The target is a bacterial response regulator with a CheY-like receiver domain and a winged-helix DNA-binding domain, though the sequence here may cover just one domain.

Target sequence: MREKYVLLVEDNPDDEELTIVALQENNIGNPVVVVRDGAEALDYLLGTETPHNLPVVVLLDLKLPKISGLEVLRRLRDHERTKFLPVVVLTSSREEEDRIQSYSLGANSYVRKPVDFGQFIEAVKQLGLYWLVWNEPPPQK

Starting minibinder: SSWERRRLYRRLERMQMSLQFQLMDIQQAFREGGEEALRDPETRRRIRNFREDFDEFVRVYEEYKAQ

Here is the predicted structure of the unmutated complex.
Amino acid sequence: MREKYVLLVEDNPDDEELTIVALQENNIGNPVVVVRDGAEALDYLLGTETPHNLPVVVLLDLKLPKISGLEVLRRLRDHERTKFLPVVVLTSSREEEDRIQSYSLGANSYVRKPVDFGQFIEAVKQLGLYWLVWNEPPPQK
Amino acid sequence: SSWERRRLYRRLERMQMSLQFQLMDIQQAFREGGEEALRDPETRRRIRNFREDFDEFVRVYEEYKAQ
């Protein structure tokens, strides 16, 4: 059975629910498989006993028990099967996000868990102005 | 009320996460198509929707702060 799915690596049930609802609100109807620590994530993605299709994307919390999300990401990038697997990092720490925006780890995107709405607003204003100005159509005649 | 404040907080949480996924989709379109992404009607629609949803998020945040 081959089905396109999302892998969510998240140990916190409240954050799991928040993420699943947000995916549904964005019309992402793919099944979501949830694993709850870094060891489960690596076993699921790199284990050899039950080969299965890779997910279309991994949503990866950095703060995980057993094996951290950062170590998970590093191992995925070092492994031939998963080195191009899309990974979105979920983080609640501005400092952690800043430290891992190193290009050497190869995260595809970062999503901040909502812990400071004001900081999010300011971040979007900085990004959105650049792109939204470019999206304005030219005036007619 | 404290119930209304908590309700708005949870709404803001959902809106922020949704906005971040919308932004990811827009950013991916630019990574794939560069400047040509701006000519894609679907990408333009996503940017417009993002702006509208972000304006609503700011409005709800102001209401939350007033509680």
């Amino acid at each position: 059975m081959r089905e396109k799915y999302v892998l969510l690596v998240e140990d916190n049930p409240d954050d799991e629910e928040l993420t699943i609802v947000a995916l549904q609100e964005n019309n992402i109807g793919n099944p979501v498989v949830v694993v709850r620590d870094g060891a489960e994530a690596l076993d699921y993605l790199l284990g050899t006993e039950t080969p299965h299709n890779l997910p279309v994307v991994v949503l990866l919390d950095l703060k995980l028990p057993k094996i951290s999300g950062l170590e998970v990401l590093r191992r995925l990038r070092d492994h031939e099967r998963t080195k191009f697997l899309p990974v979105v990092v979920l983080t609640s720490s501005r400092e952690e996000e800043d430290r891992i925006q190193s290009y050497s780890l190869g995260a595809n995107s970062y999503v901040r868990k909502p812990v400071d709405f004001g900081q999010f607003i300011e971040a979007v204003k900085q990004l959105g102005l650049y792109w939204l100005v470019w999206n304005e159509p030219p005036p007619q005649k | 009320s404290s119930w209304e404040r908590r309700r708005l907080y949870r709404r803001l949480e959902r809106m922020q996460m949704s906005l971040q996924f919308q932004l990811m989709d827009i950013q991916q379109a630019f990574r794939e198509g560069g400047e040509e992404a701006l000519r894609d009607p679907e990408t333009r629609r996503r940017i417009r929707n993002f702006r509208e949803d972000f304006d609503e998020f700011v409005r709800v945040y102001e209401e939350y702060k007033a509680q």

All structures and binding effects described here are computed predictions, not measurements.

Does Y61A gain or lose affinity for the target? It is predicted to lose a great deal. Y61, on the binder's third helix, lies against the target's F117, G118 and I121, and with alanine there the binder cannot be placed reliably. A methyl group probably leaves too much of this nonpolar patch uncovered. The starting sequence remains the working design.

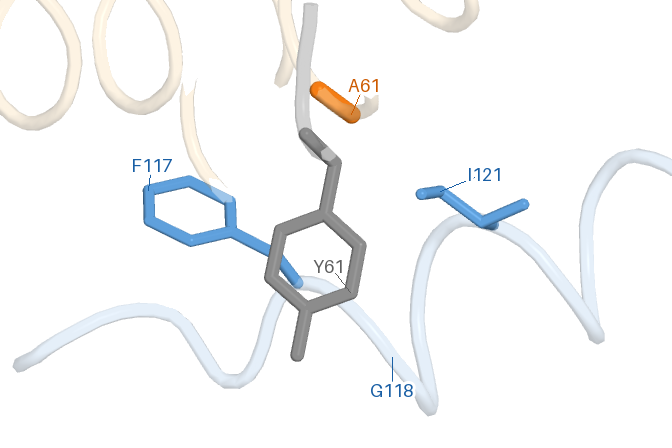
Y61A beside target F117, G118 and I121, with the old side chain in gray, the new in orange and the target's residues in blue. The close-ups each come from a single predicted structure, whose polar contacts are dashed; the discussion ignores those that don't recur across predictions.

Is it fair to say that R44E outperforms the working design? No, predicted binding is on par. R44, also on the third helix, only grazes target N135, and glutamate finds no lasting partner. Elsewhere, the binder gains contacts with target L129, L132 and V133, while its I26 leaves target W131. The position seems too peripheral for its charge to matter, and the substitution is not kept.

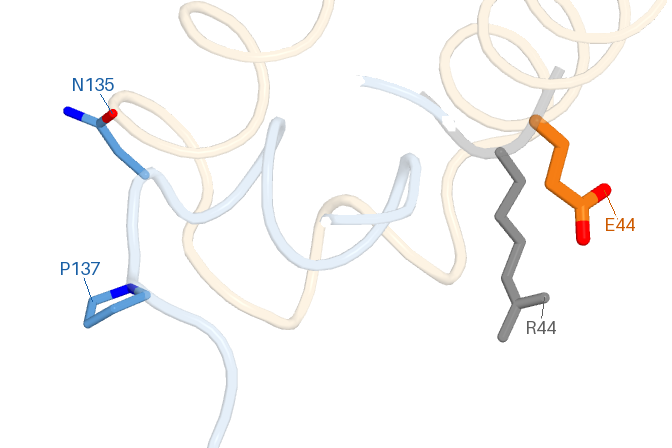
R44E with target N135 and P137.

Does L23P retain, exceed or fall short of the working design's binding? It is predicted to fall short. L23 only brushes target L127, yet the proline candidate has no dependable bound position. So light a contact hardly explains the loss. More likely, proline, which lacks a backbone NH, disturbs the first helix and the many interface residues it carries. Leucine stays.

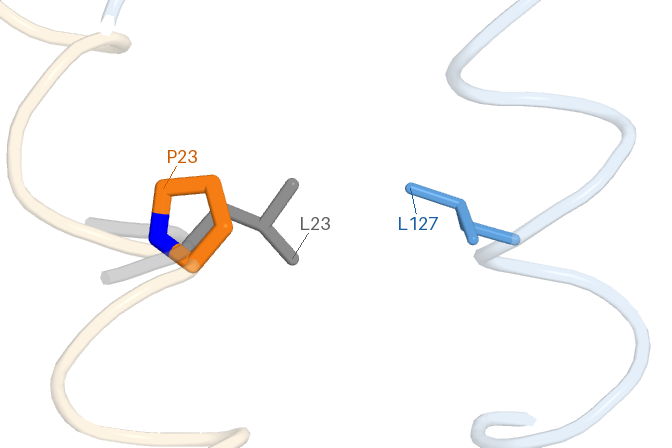
L23P overlaid on the earlier design's pose, near target L127.

What is the best estimate for M17H/Q20D: stronger, weaker or unchanged binding? Much weaker, by this estimate. On the first helix, M17 nestles against target L18, A22 and V111, while Q20 touches V111, R112 and F120 and hydrogen bonds to the R112 backbone. The candidate yields no trustworthy complex. A polar ring and a charge may both suit these largely nonpolar surroundings poorly, but their effects cannot be separated. Both are dropped.

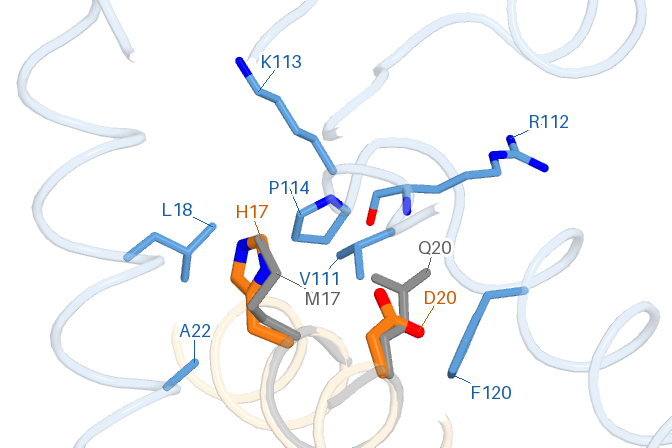
M17H/Q20D overlaid on the earlier pose, with target L18, A22, V111, R112, K113, P114 and F120.

What does E35K/F54Q do to the binder's affinity? It lowers it in the prediction. E35, on the second helix, rests against target W134, and F54, on the third, covers I121, V124 and K125. With both replaced, the binding arrangement becomes uncertain. Trading a hydrophobic ring for an amide is a plausible cause, though the charge reversal could also contribute. Neither is kept.

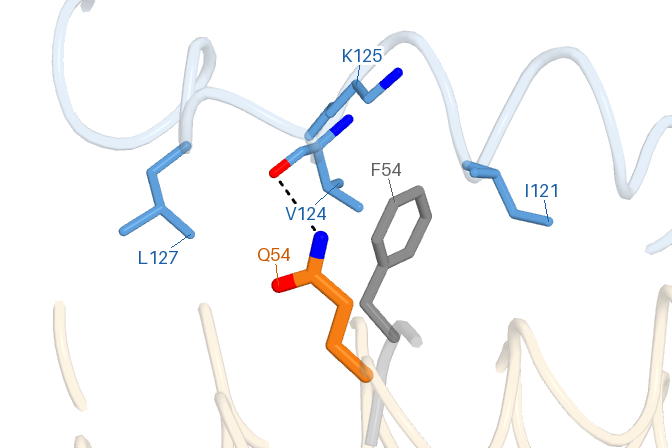
F54Q with target I121, V124, K125 and L127.

Does F50H gain or lose affinity? The prediction is a large loss. F50, one helical turn from F54, sits against target V124, and the histidine candidate finds no convincing fit. Histidine is still aromatic, but smaller and more polar, which suggests that this site needs hydrophobic bulk. Phenylalanine stays.

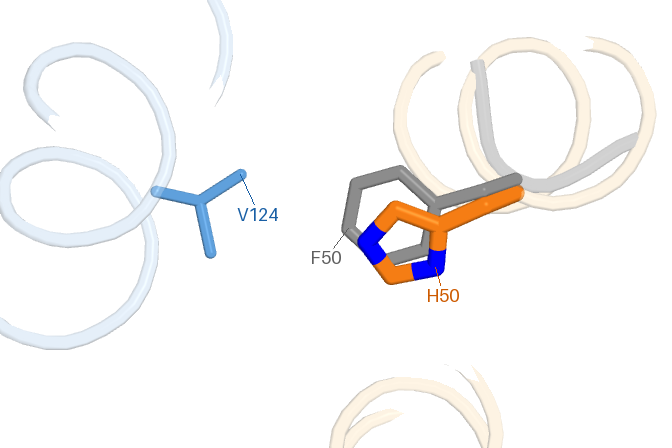
F50H overlaid on the earlier pose, next to target V124.

Does Q20S outperform the working design? Yes, it is predicted to bind better. Serine keeps glutamine's contact with target V111 and the hydrogen bond to the R112 backbone, though it no longer reaches F120. Nearby, binder Q16 gains a hydrogen bond to the target's K113 backbone and M17 adds contacts with T19 and K113, while binder R14 leaves target V21. A small, neutral side chain may let the helix settle more snugly. Q20S joins the working design.

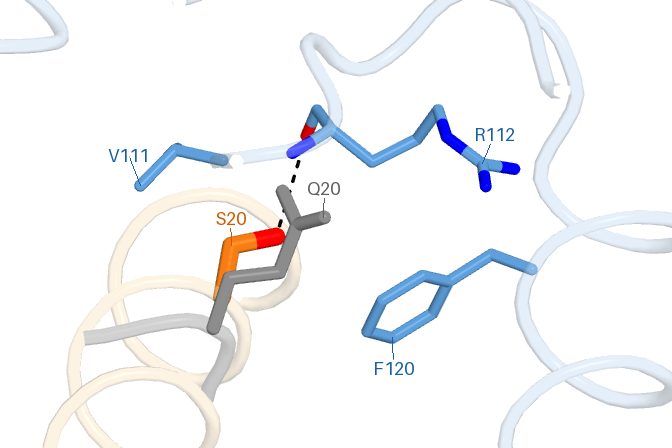
Q20S with target V111, R112 and F120.

Does Y61W retain, exceed or fall short of that binding? It is expected to retain it. Tryptophan covers target F117, G118 and I121 just as tyrosine does, and binder Q16 picks up a contact with F117. Taken with the alanine result, this suggests that the patch needs a large side chain and that either ring will do. Tyrosine stays.

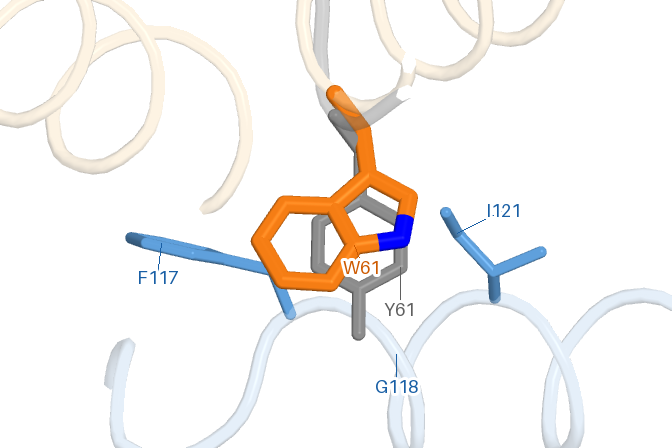
Y61W against target F117, G118 and I121.

Is S18N/Y64W likely to strengthen, weaken or preserve binding? It strengthens it, by this estimate. On the first helix, asparagine maintains serine's hydrogen bond to target N26. Near the end of the third, tryptophan just reaches target F117, where tyrosine had no lasting contact. These small differences do not clearly explain the gain, and neither substitution can be credited alone. Both enter the working design.

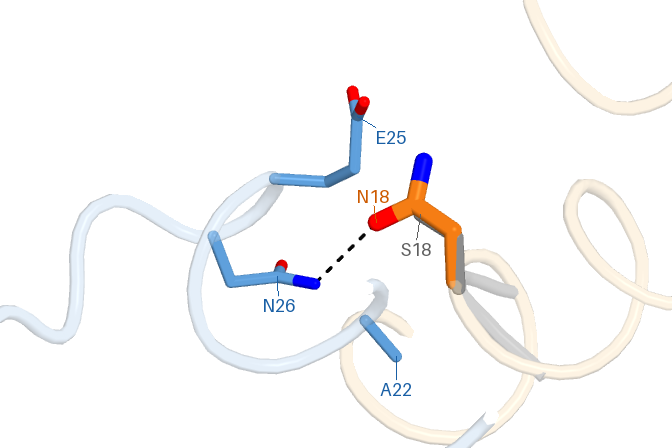
S18N with target A22, E25 and N26.

What does Y9K do to affinity? Nothing meaningful; predicted affinity holds steady. Lysine lies against target F117 as tyrosine does, presumably using its hydrocarbon stem, and binder W64 now makes firmer contact with the same ring. This first-helix position apparently does not need an aromatic residue. The working design is unchanged.

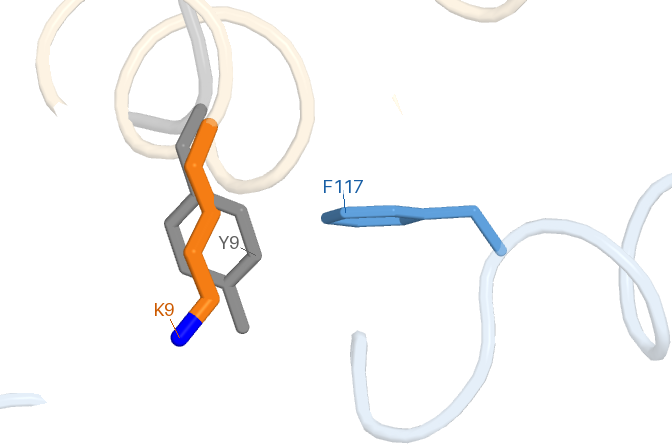
Y9K beside target F117.

Does F50Q gain or lose affinity? It loses affinity in the prediction. Glutamine gives up phenylalanine's contact with target V124 and makes only a glancing one with Y130. Both polar replacements at this position have now fared worse, supporting the inference that it needs a hydrophobic side chain. F50 is retained.

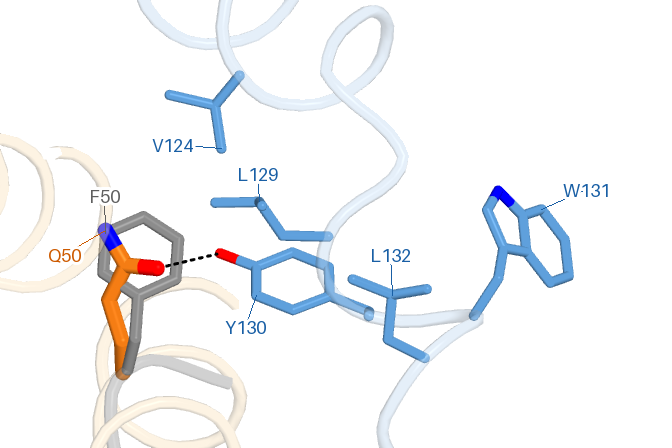
F50Q with target V124, L129, Y130, W131 and L132.

Can E4I/E13A be said to outperform the working design? No, it is predicted to underperform. Both sit on the first helix. Position 4 has no stable target contact with either residue, while alanine at 13 keeps target L18 and P114 but loses F117. Binder M17 and M24 also lose their hold on target K113 and V111, respectively. New interactions, including a salt bridge from binder R14 to target E25, apparently do not compensate. The pair is dropped.

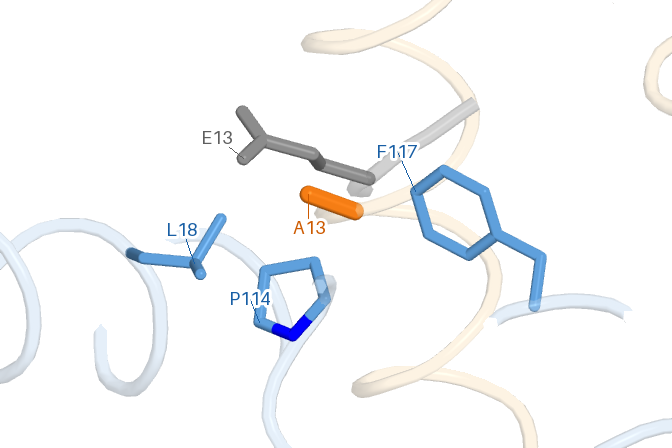
E13A in the double substitution, with target L18, P114 and F117.

Does E13A alone retain, exceed or fall short of the working design's binding? It is predicted to fall short. Alanine again touches target L18 and P114 without reaching F117, and new contacts from binder L38, R51 and W64 do not make up the difference. E13A is thus enough to cause a loss without E4I. Glutamate's length probably lets it span all three target residues, and it stays.

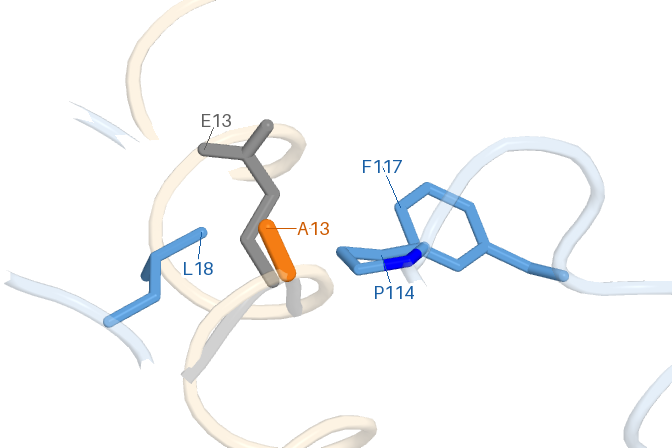
E13A alone, with target L18, P114 and F117.

What is the best estimate for Q16F: stronger, weaker or unchanged binding? Far weaker, by this estimate. Q16, on the first helix, hydrogen bonds to the target's K113 backbone and lies against P114 and F120. With phenylalanine, no reliable complex emerges. The ring cannot make that hydrogen bond and may be too bulky beside the target's loop. Glutamine remains.

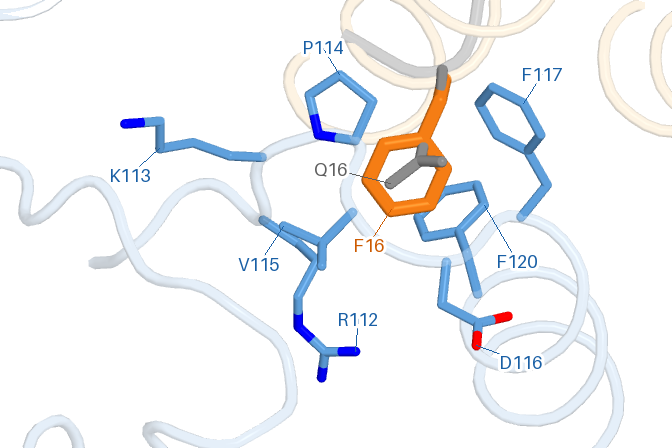
Q16F overlaid on the earlier pose, with target R112 through F117 and F120.

What does D25F do to affinity? It raises predicted affinity substantially. D25, on the first helix, has no consistent partner on the target, whereas phenylalanine settles against N26 and I28. Binder L38 also picks up a contact with target W134. The ring probably extends the buried surface where a short, charged side chain offered little. D25F joins the working design.

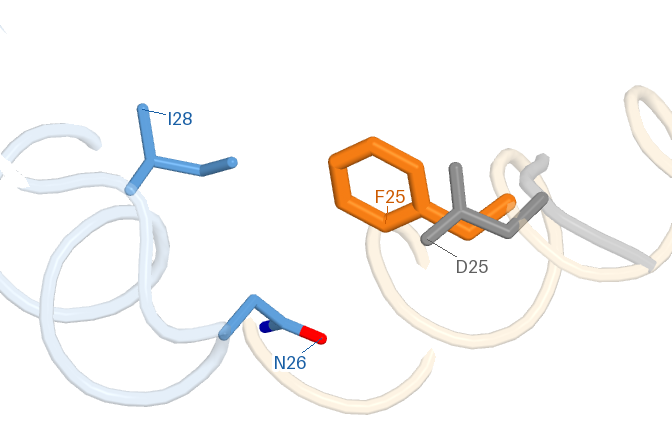
D25F with target N26 and I28.

Does R10Y/L12W gain or lose affinity? It is predicted to lose heavily. Both positions are on the first helix. Tyrosine only skims target E17, where arginine had no lasting contact, and tryptophan meets target F117 as leucine does. Meanwhile, binder E13 loses F117, and Q16 shifts its hydrogen bond from the target's K113 backbone to that of V115. The added bulk may displace these neighbours, but neither substitution can be blamed alone. Both are dropped.

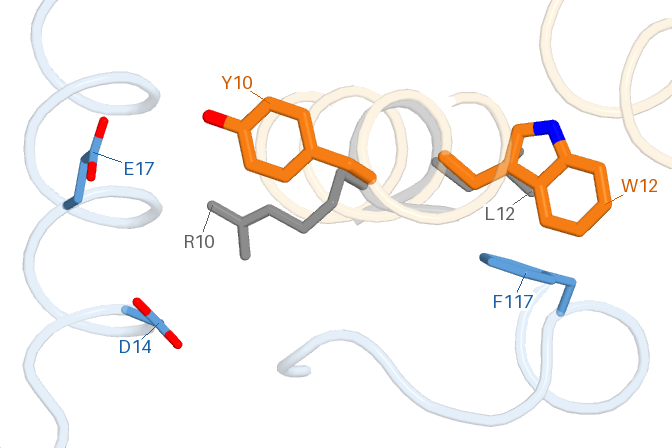
R10Y/L12W with target D14, E17 and F117.

The best design overall carries S18N/Q20S/D25F/Y64W. It is predicted to bind far better than the start, with a confidently modelled interface.

Final sequence: SSWERRRLYRRLERMQMNLSFQLMFIQQAFREGGEEALRDPETRRRIRNFREDFDEFVRVYEEWKAQ

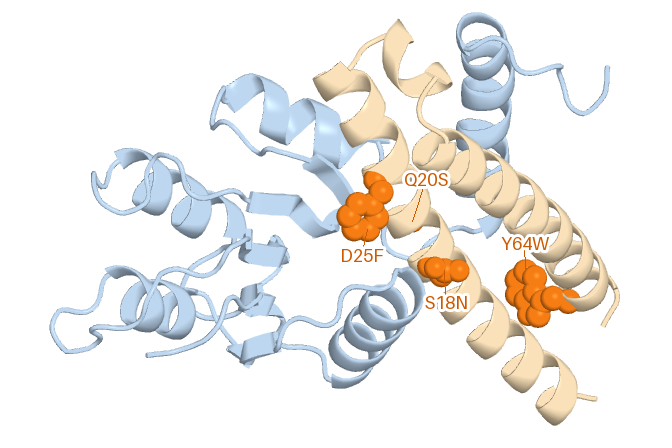
The whole final complex, with the target in pale blue, the binder in pale orange and the side chains that differ from the start as orange spheres.

For this target, the predictions favor broad hydrophobic coverage of the helix bearing F117, F120, I121 and V124. The binder's third helix supplies much of it through F50, F54, F57, V58 and Y61. Position 50 does better with phenylalanine than with polar residues, and 61 prefers a large ring, either tyrosine or tryptophan.

On the binder's first helix, the favored arrangement combines nonpolar contacts with hydrogen bonds. M17 and F21 cover the area around target T19 and A22, and phenylalanine at 25 reaches target N26 and I28, giving the largest predicted gain. Glutamine at 16 and a small serine at 20 bond to the backbone of target K113 and R112, while a long side chain at 13 spans L18, P114 and F117. N18 and W64 are favored as a pair, and positions 9 and 44 tolerate the changes of charge tried.

The predictions argue against proline within the first helix, alanine at 13 or 61, histidine or glutamine at 50, and phenylalanine at 16. They also disfavor M17H/Q20D, E35K/F54Q and R10Y/L12W, though only as pairs. Added bulk looks most useful where it reaches uncovered target surface and leaves the existing backbone hydrogen bonds intact.